# Nanobody design against a sulfatase-modifying factor enzyme-like domain-containing protein

Target sequence: MGEKMKKLLLLIATTLLLHSENYTNSIGMEFAKIPSGSFMMGRDSNFEEGNDDELPQHQESVSSFYIQTTEVTQAQWMAVMGSNPSQFKGRTNPVEMVSWYDAKAFIEKLNAKEGTSKYYLSSEVEWEYAARAGSTTAYCFGDDEGGLGEYAWYYYNSNKQTHPVAQKRANKWGLYDMHGNVWEWTSSCDSKNYNSGCYSEGSRSLRGGCWSCDADSSRAAYRSSYSPAVRYYGGGFRVARMLD

Starting nanobody, numbered sequentially along the chain: QVQLQESGGGLVQAGGSLRLSCAASGRTIIDYNMGWFRKAPGKEREFVAAIEPIGGRTYYADSVKGRFAFSRDNAKNTVYLQMNSLKPEDTAVYYCVAAIRDTRKGYNENIYDYWGQGTQVTVSS

Predicted complex (target, then binder):
Amino acid sequence: MGEKMKKLLLLIATTLLLHSENYTNSIGMEFAKIPSGSFMMGRDSNFEEGNDDELPQHQESVSSFYIQTTEVTQAQWMAVMGSNPSQFKGRTNPVEMVSWYDAKAFIEKLNAKEGTSKYYLSSEVEWEYAARAGSTTAYCFGDDEGGLGEYAWYYYNSNKQTHPVAQKRANKWGLYDMHGNVWEWTSSCDSKNYNSGCYSEGSRSLRGGCWSCDADSSRAAYRSSYSPAVRYYGGGFRVARMLD
Amino acid sequence: QVQLQESGGGLVQAGGSLRLSCAASGRTIIDYNMGWFRKAPGKEREFVAAIEPIGGRTYYADSVKGRFAFSRDNAKNTVYLQMNSLKPEDTAVYYCVAAIRDTRKGYNENIYDYWGQGTQVTVSS
């Protein structure tokens, strides 16, 4: 058995193990199990250009959790909330035009529907850990934005709209659209940098970039924020879940 | 499709203040990277200020930093440029601009899809 075939078999085995850990809930939301570990959050200013709020790069420890493999789709949203707020209609497109409060309300109703309290909105730390999937580069796949079109819907390939989830390549942990499509609300507040407290009262973090974003805004380290009441056609979310 | 209408220009003495307004119709301003450019006689059109659609980061040309403040009022679908400590060299036609592209490169006029008709600001010495 050749070295190339051994590497292929290892990749296949690793992929099967990761997929077998996925959880699908009562309304068809698929979750990947994210391993516990530590990672370097933020950007290395020696090698990655970006904003000051991405600094300092620092180590974070993250407990294992589930995170949705895609953004919440319009079909999943409607199954819980009953109506579709989104500007760009499509059953399997991400829901957008949802505020941070709307996202929390969805999660509360999902918990009630399943008789649990385990669904939640991920922190900025959990989000970046999952998006990087072990990478230390600008994107999950490396530093070269020339590869972004394989992983993301962004300004140059989106034709000015959202697209069905999971049509691009997943990262190493089986998560889709962590770069592009829609910005994703987190539970975290906005801050001036990682050493400071909340930058402004009430603002919530958004991560990942969107269909109208340049490659720079789609970097794993890129931070954005908005008032929790804002609804934006480039903004949605994905759901996290505690382990059983 | 967004349409942009500037107002608030006029004649002001050096050291004075003006507030420019840019009212948008057709779409909400929250959807856009918004900006101001200006064109003075005999000079190339130049960047003045920009504001991102998400996060609301503002950027200013060095020549206006600390004197001008860019803000938005989502309820009125309007952005403002507060211009303080005006100088004769601020005399220009000021253009409100909008782009779908979410970018840190708001200083680059080529990113903007929509341009207002302009409003004249004249600062007398």

All structures and binding effects below come from computation rather than measurement.

## Charged and nonpolar contacts across the CDRs

Round 1 combined R27→H in CDR1 with R101→H in CDR3. R27 had rested on target Y233, while R101 lay against target Y155 and formed a salt bridge with target D214. The modelled mutant looked like a large step backward. It found no reliable pose, and neither histidine could be blamed individually.

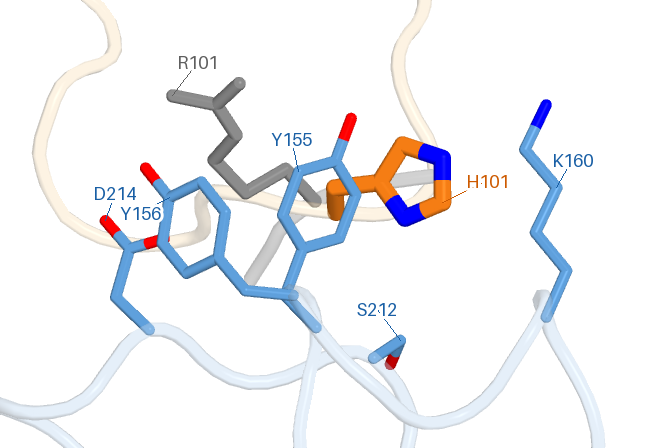
R101→H overlaid on the parent's pose near target Y155 and D214, with the old side chain gray, the new one orange and target residues blue. In every panel, a dashed line is a polar contact in that particular model; the discussion ignores those that don't recur across predictions.

Round 2 paired R101→Y with I30→P, replacing a CDR1 isoleucine that touched target Y226 and V230. Given these swaps, the model expected greatly diminished binding. The placement became uncertain. Proline may have strained the loop, or tyrosine may have fitted poorly.

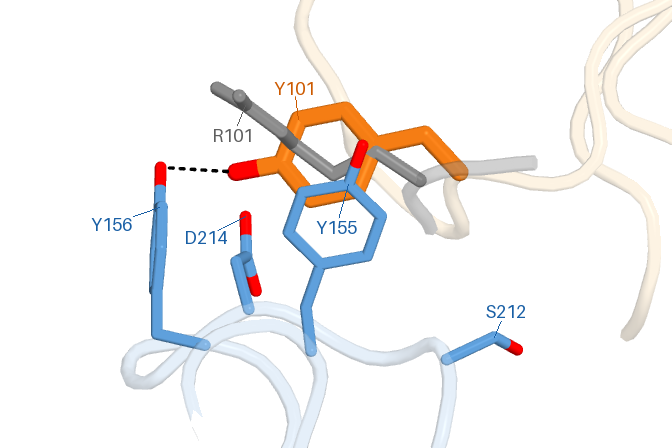
R101→Y beside target Y155, Y156 and D214.

Round 3 made R27→S and R57→N. In CDR2, R57 had touched target N51, formed a salt bridge with D53, and hydrogen-bonded to Y222 and the R223 backbone. Our model suggested that the pair severely hindered recognition. No dependable complex emerged. Short, neutral asparagine probably could not replace that network, though R27→S may also have contributed.

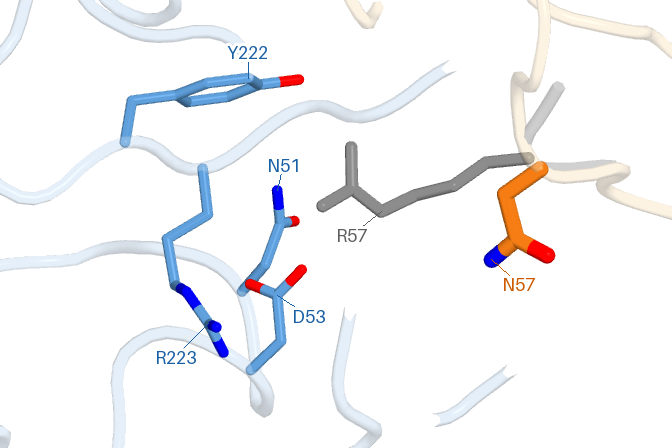
R57→N overlaid on the parent's pose near target N51, D53, Y222 and R223.

## CDR3

Round 4 tested R101→I alone, at the contact with target Y155 and D214. Engineered into the parent sequence, it tightened predicted binding and was carried forward. I101 touched both residues without a salt bridge, suggesting that nonpolar contact was enough here. Elsewhere, binder D31 lost its backbone hydrogen bond to target Y233, and binder R57 let go of target N51 and Y222, so the contacts did not fully explain the gain.

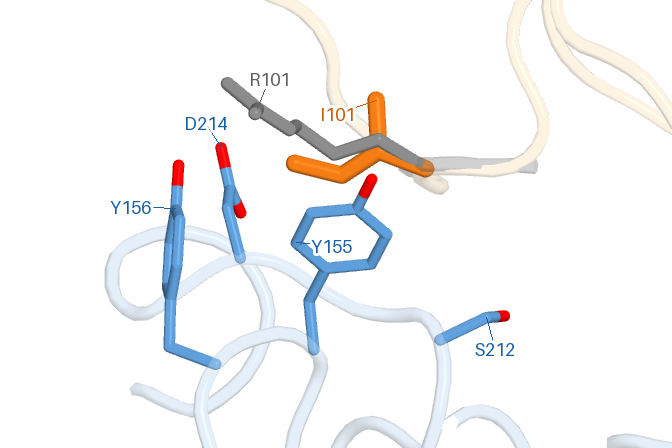
R101→I beside target Y155, Y156 and D214.

Round 5 was R104→F. In the new parent, R104 occupied the target patch of N51, D53, Y222 and R223, including a salt bridge to D53. Introducing phenylalanine brought a steep decline in predicted binding. The mutant had no trustworthy pose, plausibly because the ring offered this polar patch neither charge nor hydrogen bonds.

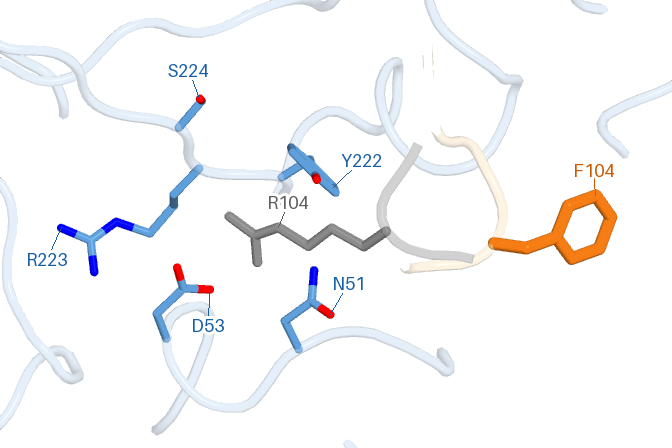
R104→F overlaid on the parent's pose near target N51, D53, Y222 and R223.

Round 6 made A99→G and G106→Y, at positions with no lasting target contact. In the prediction, this mutant looked like a major setback. The model could not settle on a placement. Contacts offered no explanation, although moving a glycine and adding bulk could have reshaped CDR3.

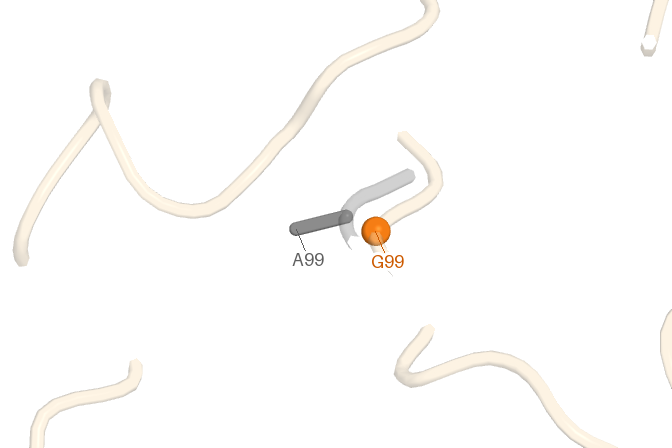
A99→G, with no target residue close enough to draw.

## CDR1 and the target's Y232 and Y233

Round 7 combined D31→F with the reversion I101→R. D31 had leaned on target Y233, and I101 on target Y155 and D214. With both swaps, the model expected improved binding, and they entered the parent sequence. F31 spread over target M97, Y232 and Y233, while R101 kept Y155 and hydrogen-bonded to Y156. Binder D102 gained contacts with target C210 and S212 and a hydrogen bond to Y232, but lost its backbone bond to D214. A ring plausibly suited the tyrosine-rich surface, though its effect was not isolated.

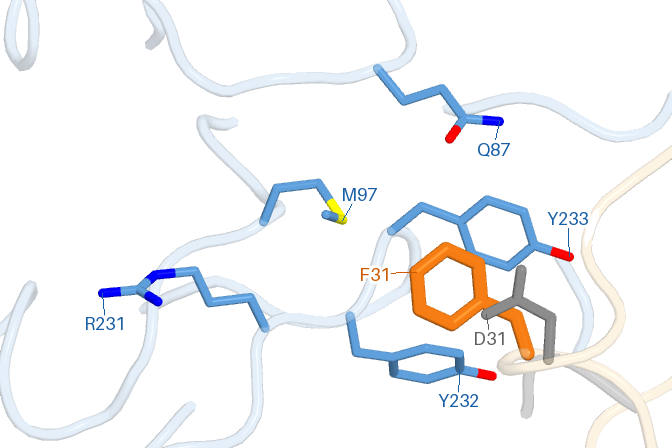
D31→F beside target M97, Y232 and Y233.

Round 8 tried F31→M at that contact with target M97, Y232 and Y233. The model suggested that it strongly impaired recognition. M31 kept the tyrosines but traded M97 for target W211 and G234, and binder D102 lost the contacts it had just gained. Methionine may have reached too far inward and unsettled CDR3.

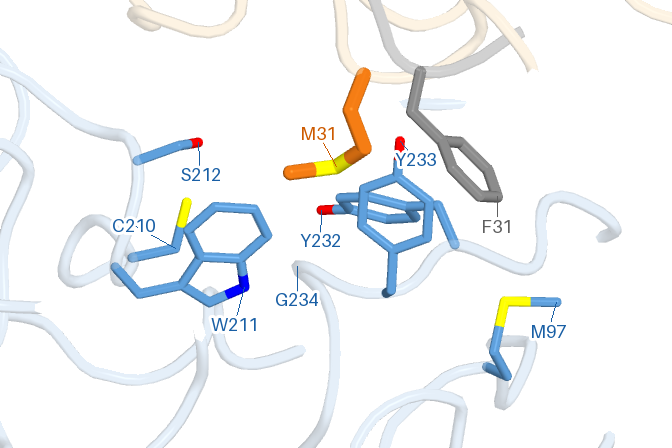
F31→M among target M97, W211, Y232, Y233 and G234.

## CDR2 and neighboring CDR3 contacts

Round 9 made I54→Y and T103→S. I54 had sat against target Y226, V230 and Y232, and T103 had hydrogen-bonded to target D214. Placed in the parent, the pair loosened predicted binding. S103 kept the hydrogen bond, but Y54 lost Y232. Binder R57 gained a salt bridge to target D53, while binder D102 left target C210. Tyrosine may have fitted less snugly than isoleucine, although the serine could share responsibility.

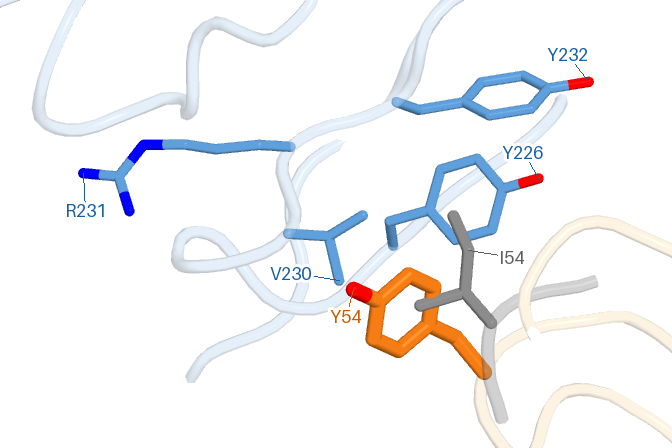
I54→Y beside target Y226, V230 and Y232.

Round 10 tested R57→Y. In this parent, R57 only grazed target S225. The swap produced a sharp fall in computed binding. Y57 made no persistent contact, and binder D102 again lost target C210. These small changes did not explain the size of the drop, though arginine's charge may have mattered near the acidic target surface.

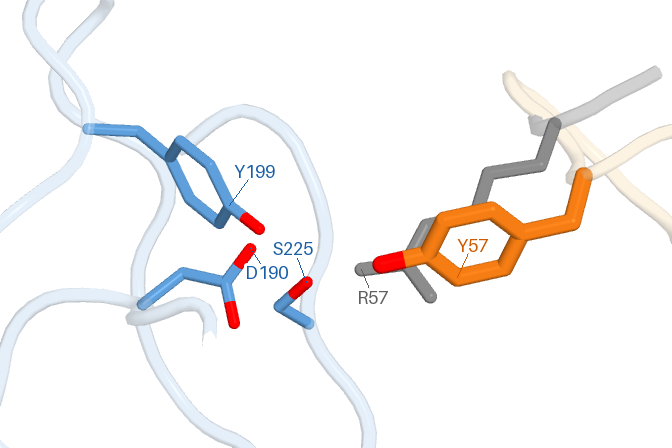
R57→Y near target D190, Y199 and S225.

## CDR3 along the target's S212 to D214 stretch

Round 11 tried R101→Y alone, replacing an arginine that touched target Y155 and hydrogen-bonded to Y156. The mutant looked like a big step back in the model. As in round 2, no convincing pose formed. Since arginine and isoleucine had both been accommodated, the likely difficulty was the rigid ring.

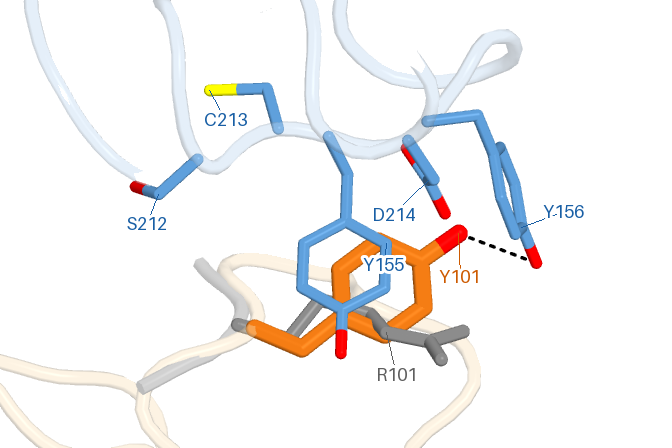
R101→Y beside target Y155, Y156, C213 and D214.

Round 12 combined R101→I, at the same site, with D102→Q. D102 had hydrogen-bonded to target W183, Y232 and the S212 backbone, and touched C210 and C213. Given this pair, the model expected stronger binding, and both swaps were kept.

I101 contacted target Y155, Y156 and D214. Q102 retained the aspartate's hydrogen bonds and added others to target S212 and, through its own backbone, to D214 and S217. A longer, neutral amide may have suited this polar pocket, though the credit belonged to the pair. The surroundings shifted too: binder E52 bonded to target Y222, and binder R57 engaged target N51 and D53. Binder R104 released target D53 and its bond to Y222, and binder F31 left target M97.

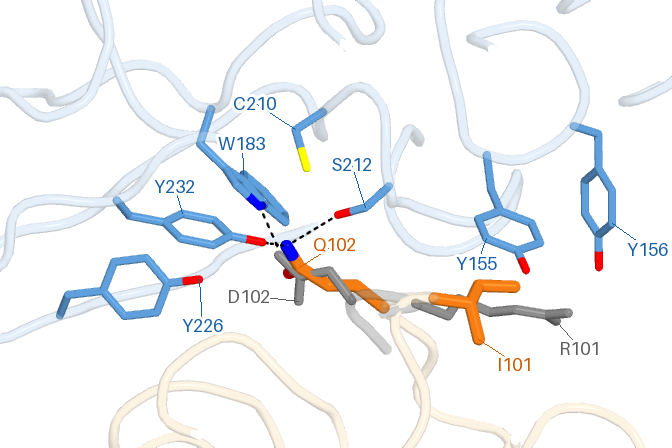
D102→Q and R101→I among target Y155, Y156, W183, S212 and Y232.

Round 13 made I100→E and T103→N. I100 had rested on target W211, and T103 had touched and hydrogen-bonded to target D214. Our model indicated that the swaps badly weakened recognition. E100 bonded to target Y233 but left W211, and N103 touched D214 without the hydrogen bond. Either loss could have mattered, and a new contact between binder R104 and target N51 did not compensate.

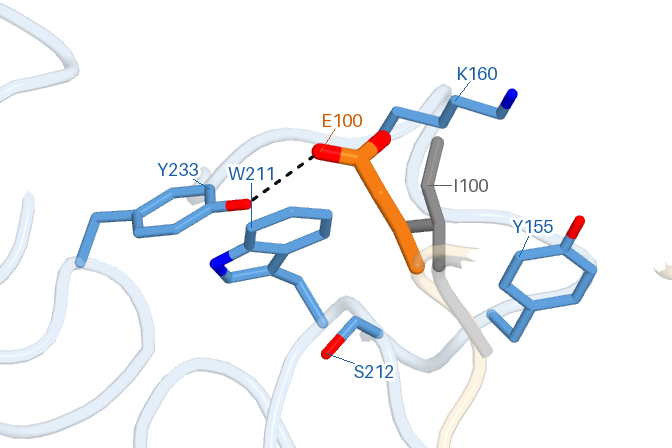
I100→E near target K160, W211 and Y233.

## Contacts around the CDR3 pocket

Round 14 paired F31→A with Y59→R in CDR2. F31 had covered target Y232 and Y233, while Y59 only brushed target N51. Built into the parent, the swaps roughly preserved predicted binding, and were not adopted. A31 touched only Y232, R59 hydrogen-bonded to N51, and binder I54 lost target V230. Either the new bond offset the losses or the ring was dispensable in this parent.

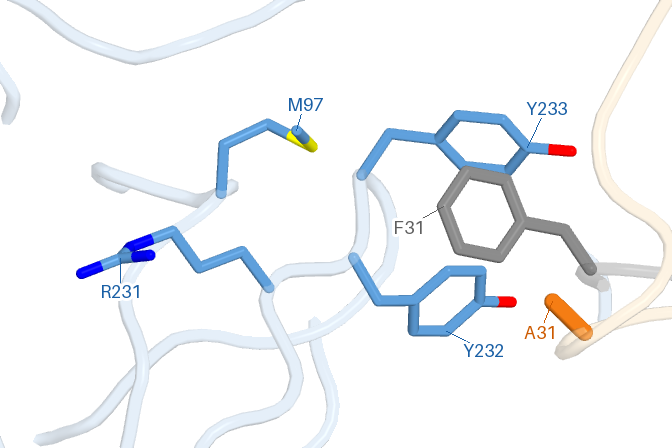
F31→A near target M97, Y232 and Y233.

Round 15 made F31→H and I101→L, at the contacts with target Y232 and Y233 and with target Y155, Y156 and D214, respectively. There was no real shift in predicted binding, and the parent stayed. H31 kept both tyrosines, and L101 kept Y155 and D214. Binder I30 gained target V230, while binder Q102 lost its bond to target S217. Similar shapes probably allowed similar packing.

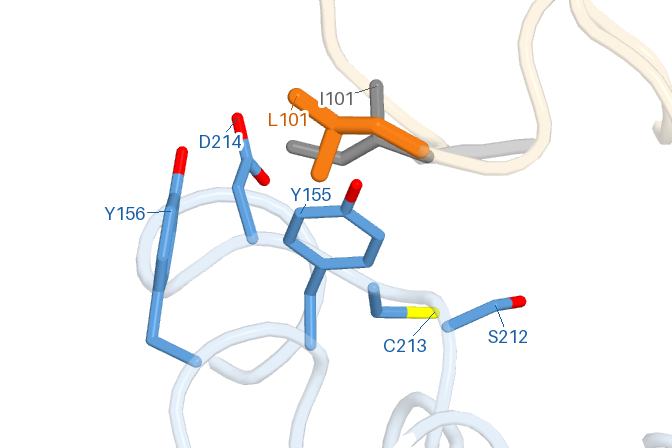
I101→L beside target Y155, Y156 and D214.

Round 16 combined Q102→N and R104→Y. Q102 had held the network around target W183, S212 and Y232. R104 now touched target G50 and formed a salt bridge with D216, close to the like-charged R219. As modelled, the mutant looked like a step backward. N102 kept its backbone bonds to S212 and D214 but lost the other hydrogen bonds, probably for lack of reach. Y104 bonded to D216 and touched target Y222, while binder K105 took over the salt bridge. The cost could not be divided between the swaps.

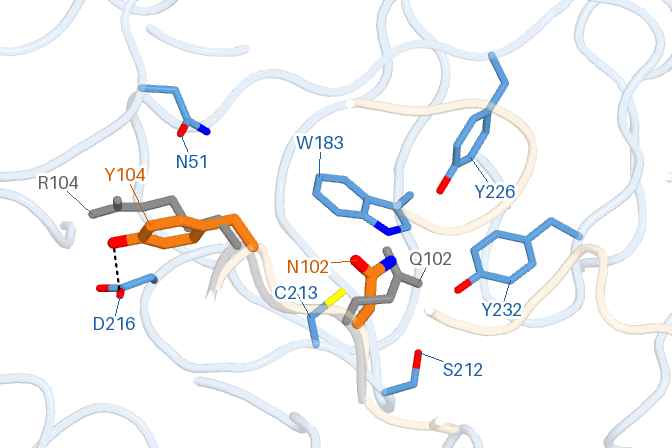
Q102→N and R104→Y among target W183, S212, D216 and Y232.

## What the target favors

The best design came from round 12 and differed from the start by D31→F, R101→I and D102→Q. Its predicted binding was far better than the start's, with moderate confidence in the interface.

Final sequence: QVQLQESGGGLVQAGGSLRLSCAASGRTIIFYNMGWFRKAPGKEREFVAAIEPIGGRTYYADSVKGRFAFSRDNAKNTVYLQMNSLKPEDTAVYYCVAAIIQTRKGYNENIYDYWGQGTQVTVSS

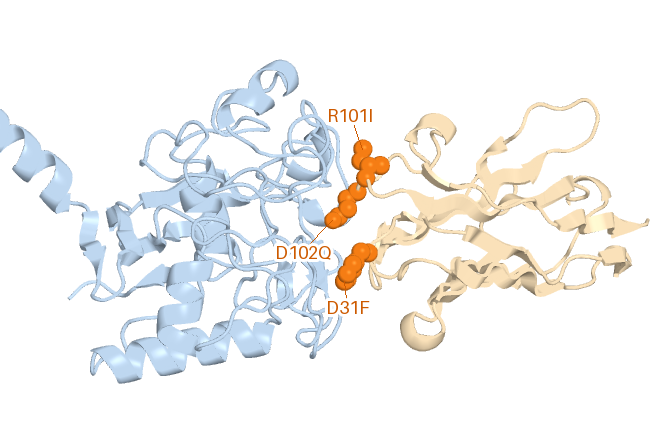
The final complex, with the target pale blue, the binder pale orange and the changed side chains as orange spheres.

The predictions favored a CDR3 that paired its backbone with target S212 and D214, with glutamine at binder position 102 reaching target W183 and Y232. Around it, they favored nonpolar I100 on target W211, a hydroxyl at 103 for target D214, and a branched aliphatic residue at 101 against target Y155. Arginine was also accommodated at 101.

Outside CDR3, the preferred design placed I54 against target Y226, V230 and Y232, and F31 against target Y232 and Y233, although histidine and alanine at 31 were tolerated alongside other swaps. Binder R57 and R104 served the acidic target residues D53 and D216, and every variant lacking either arginine fared worse.

The clearest things to avoid, each predicted to be costly on its own, were tyrosine at 57 or 101, phenylalanine at 104, and methionine at 31 in the D102 background. Paired swaps also advised caution with an acid at 100, a shorter amide at 102, and moving glycines within CDR3.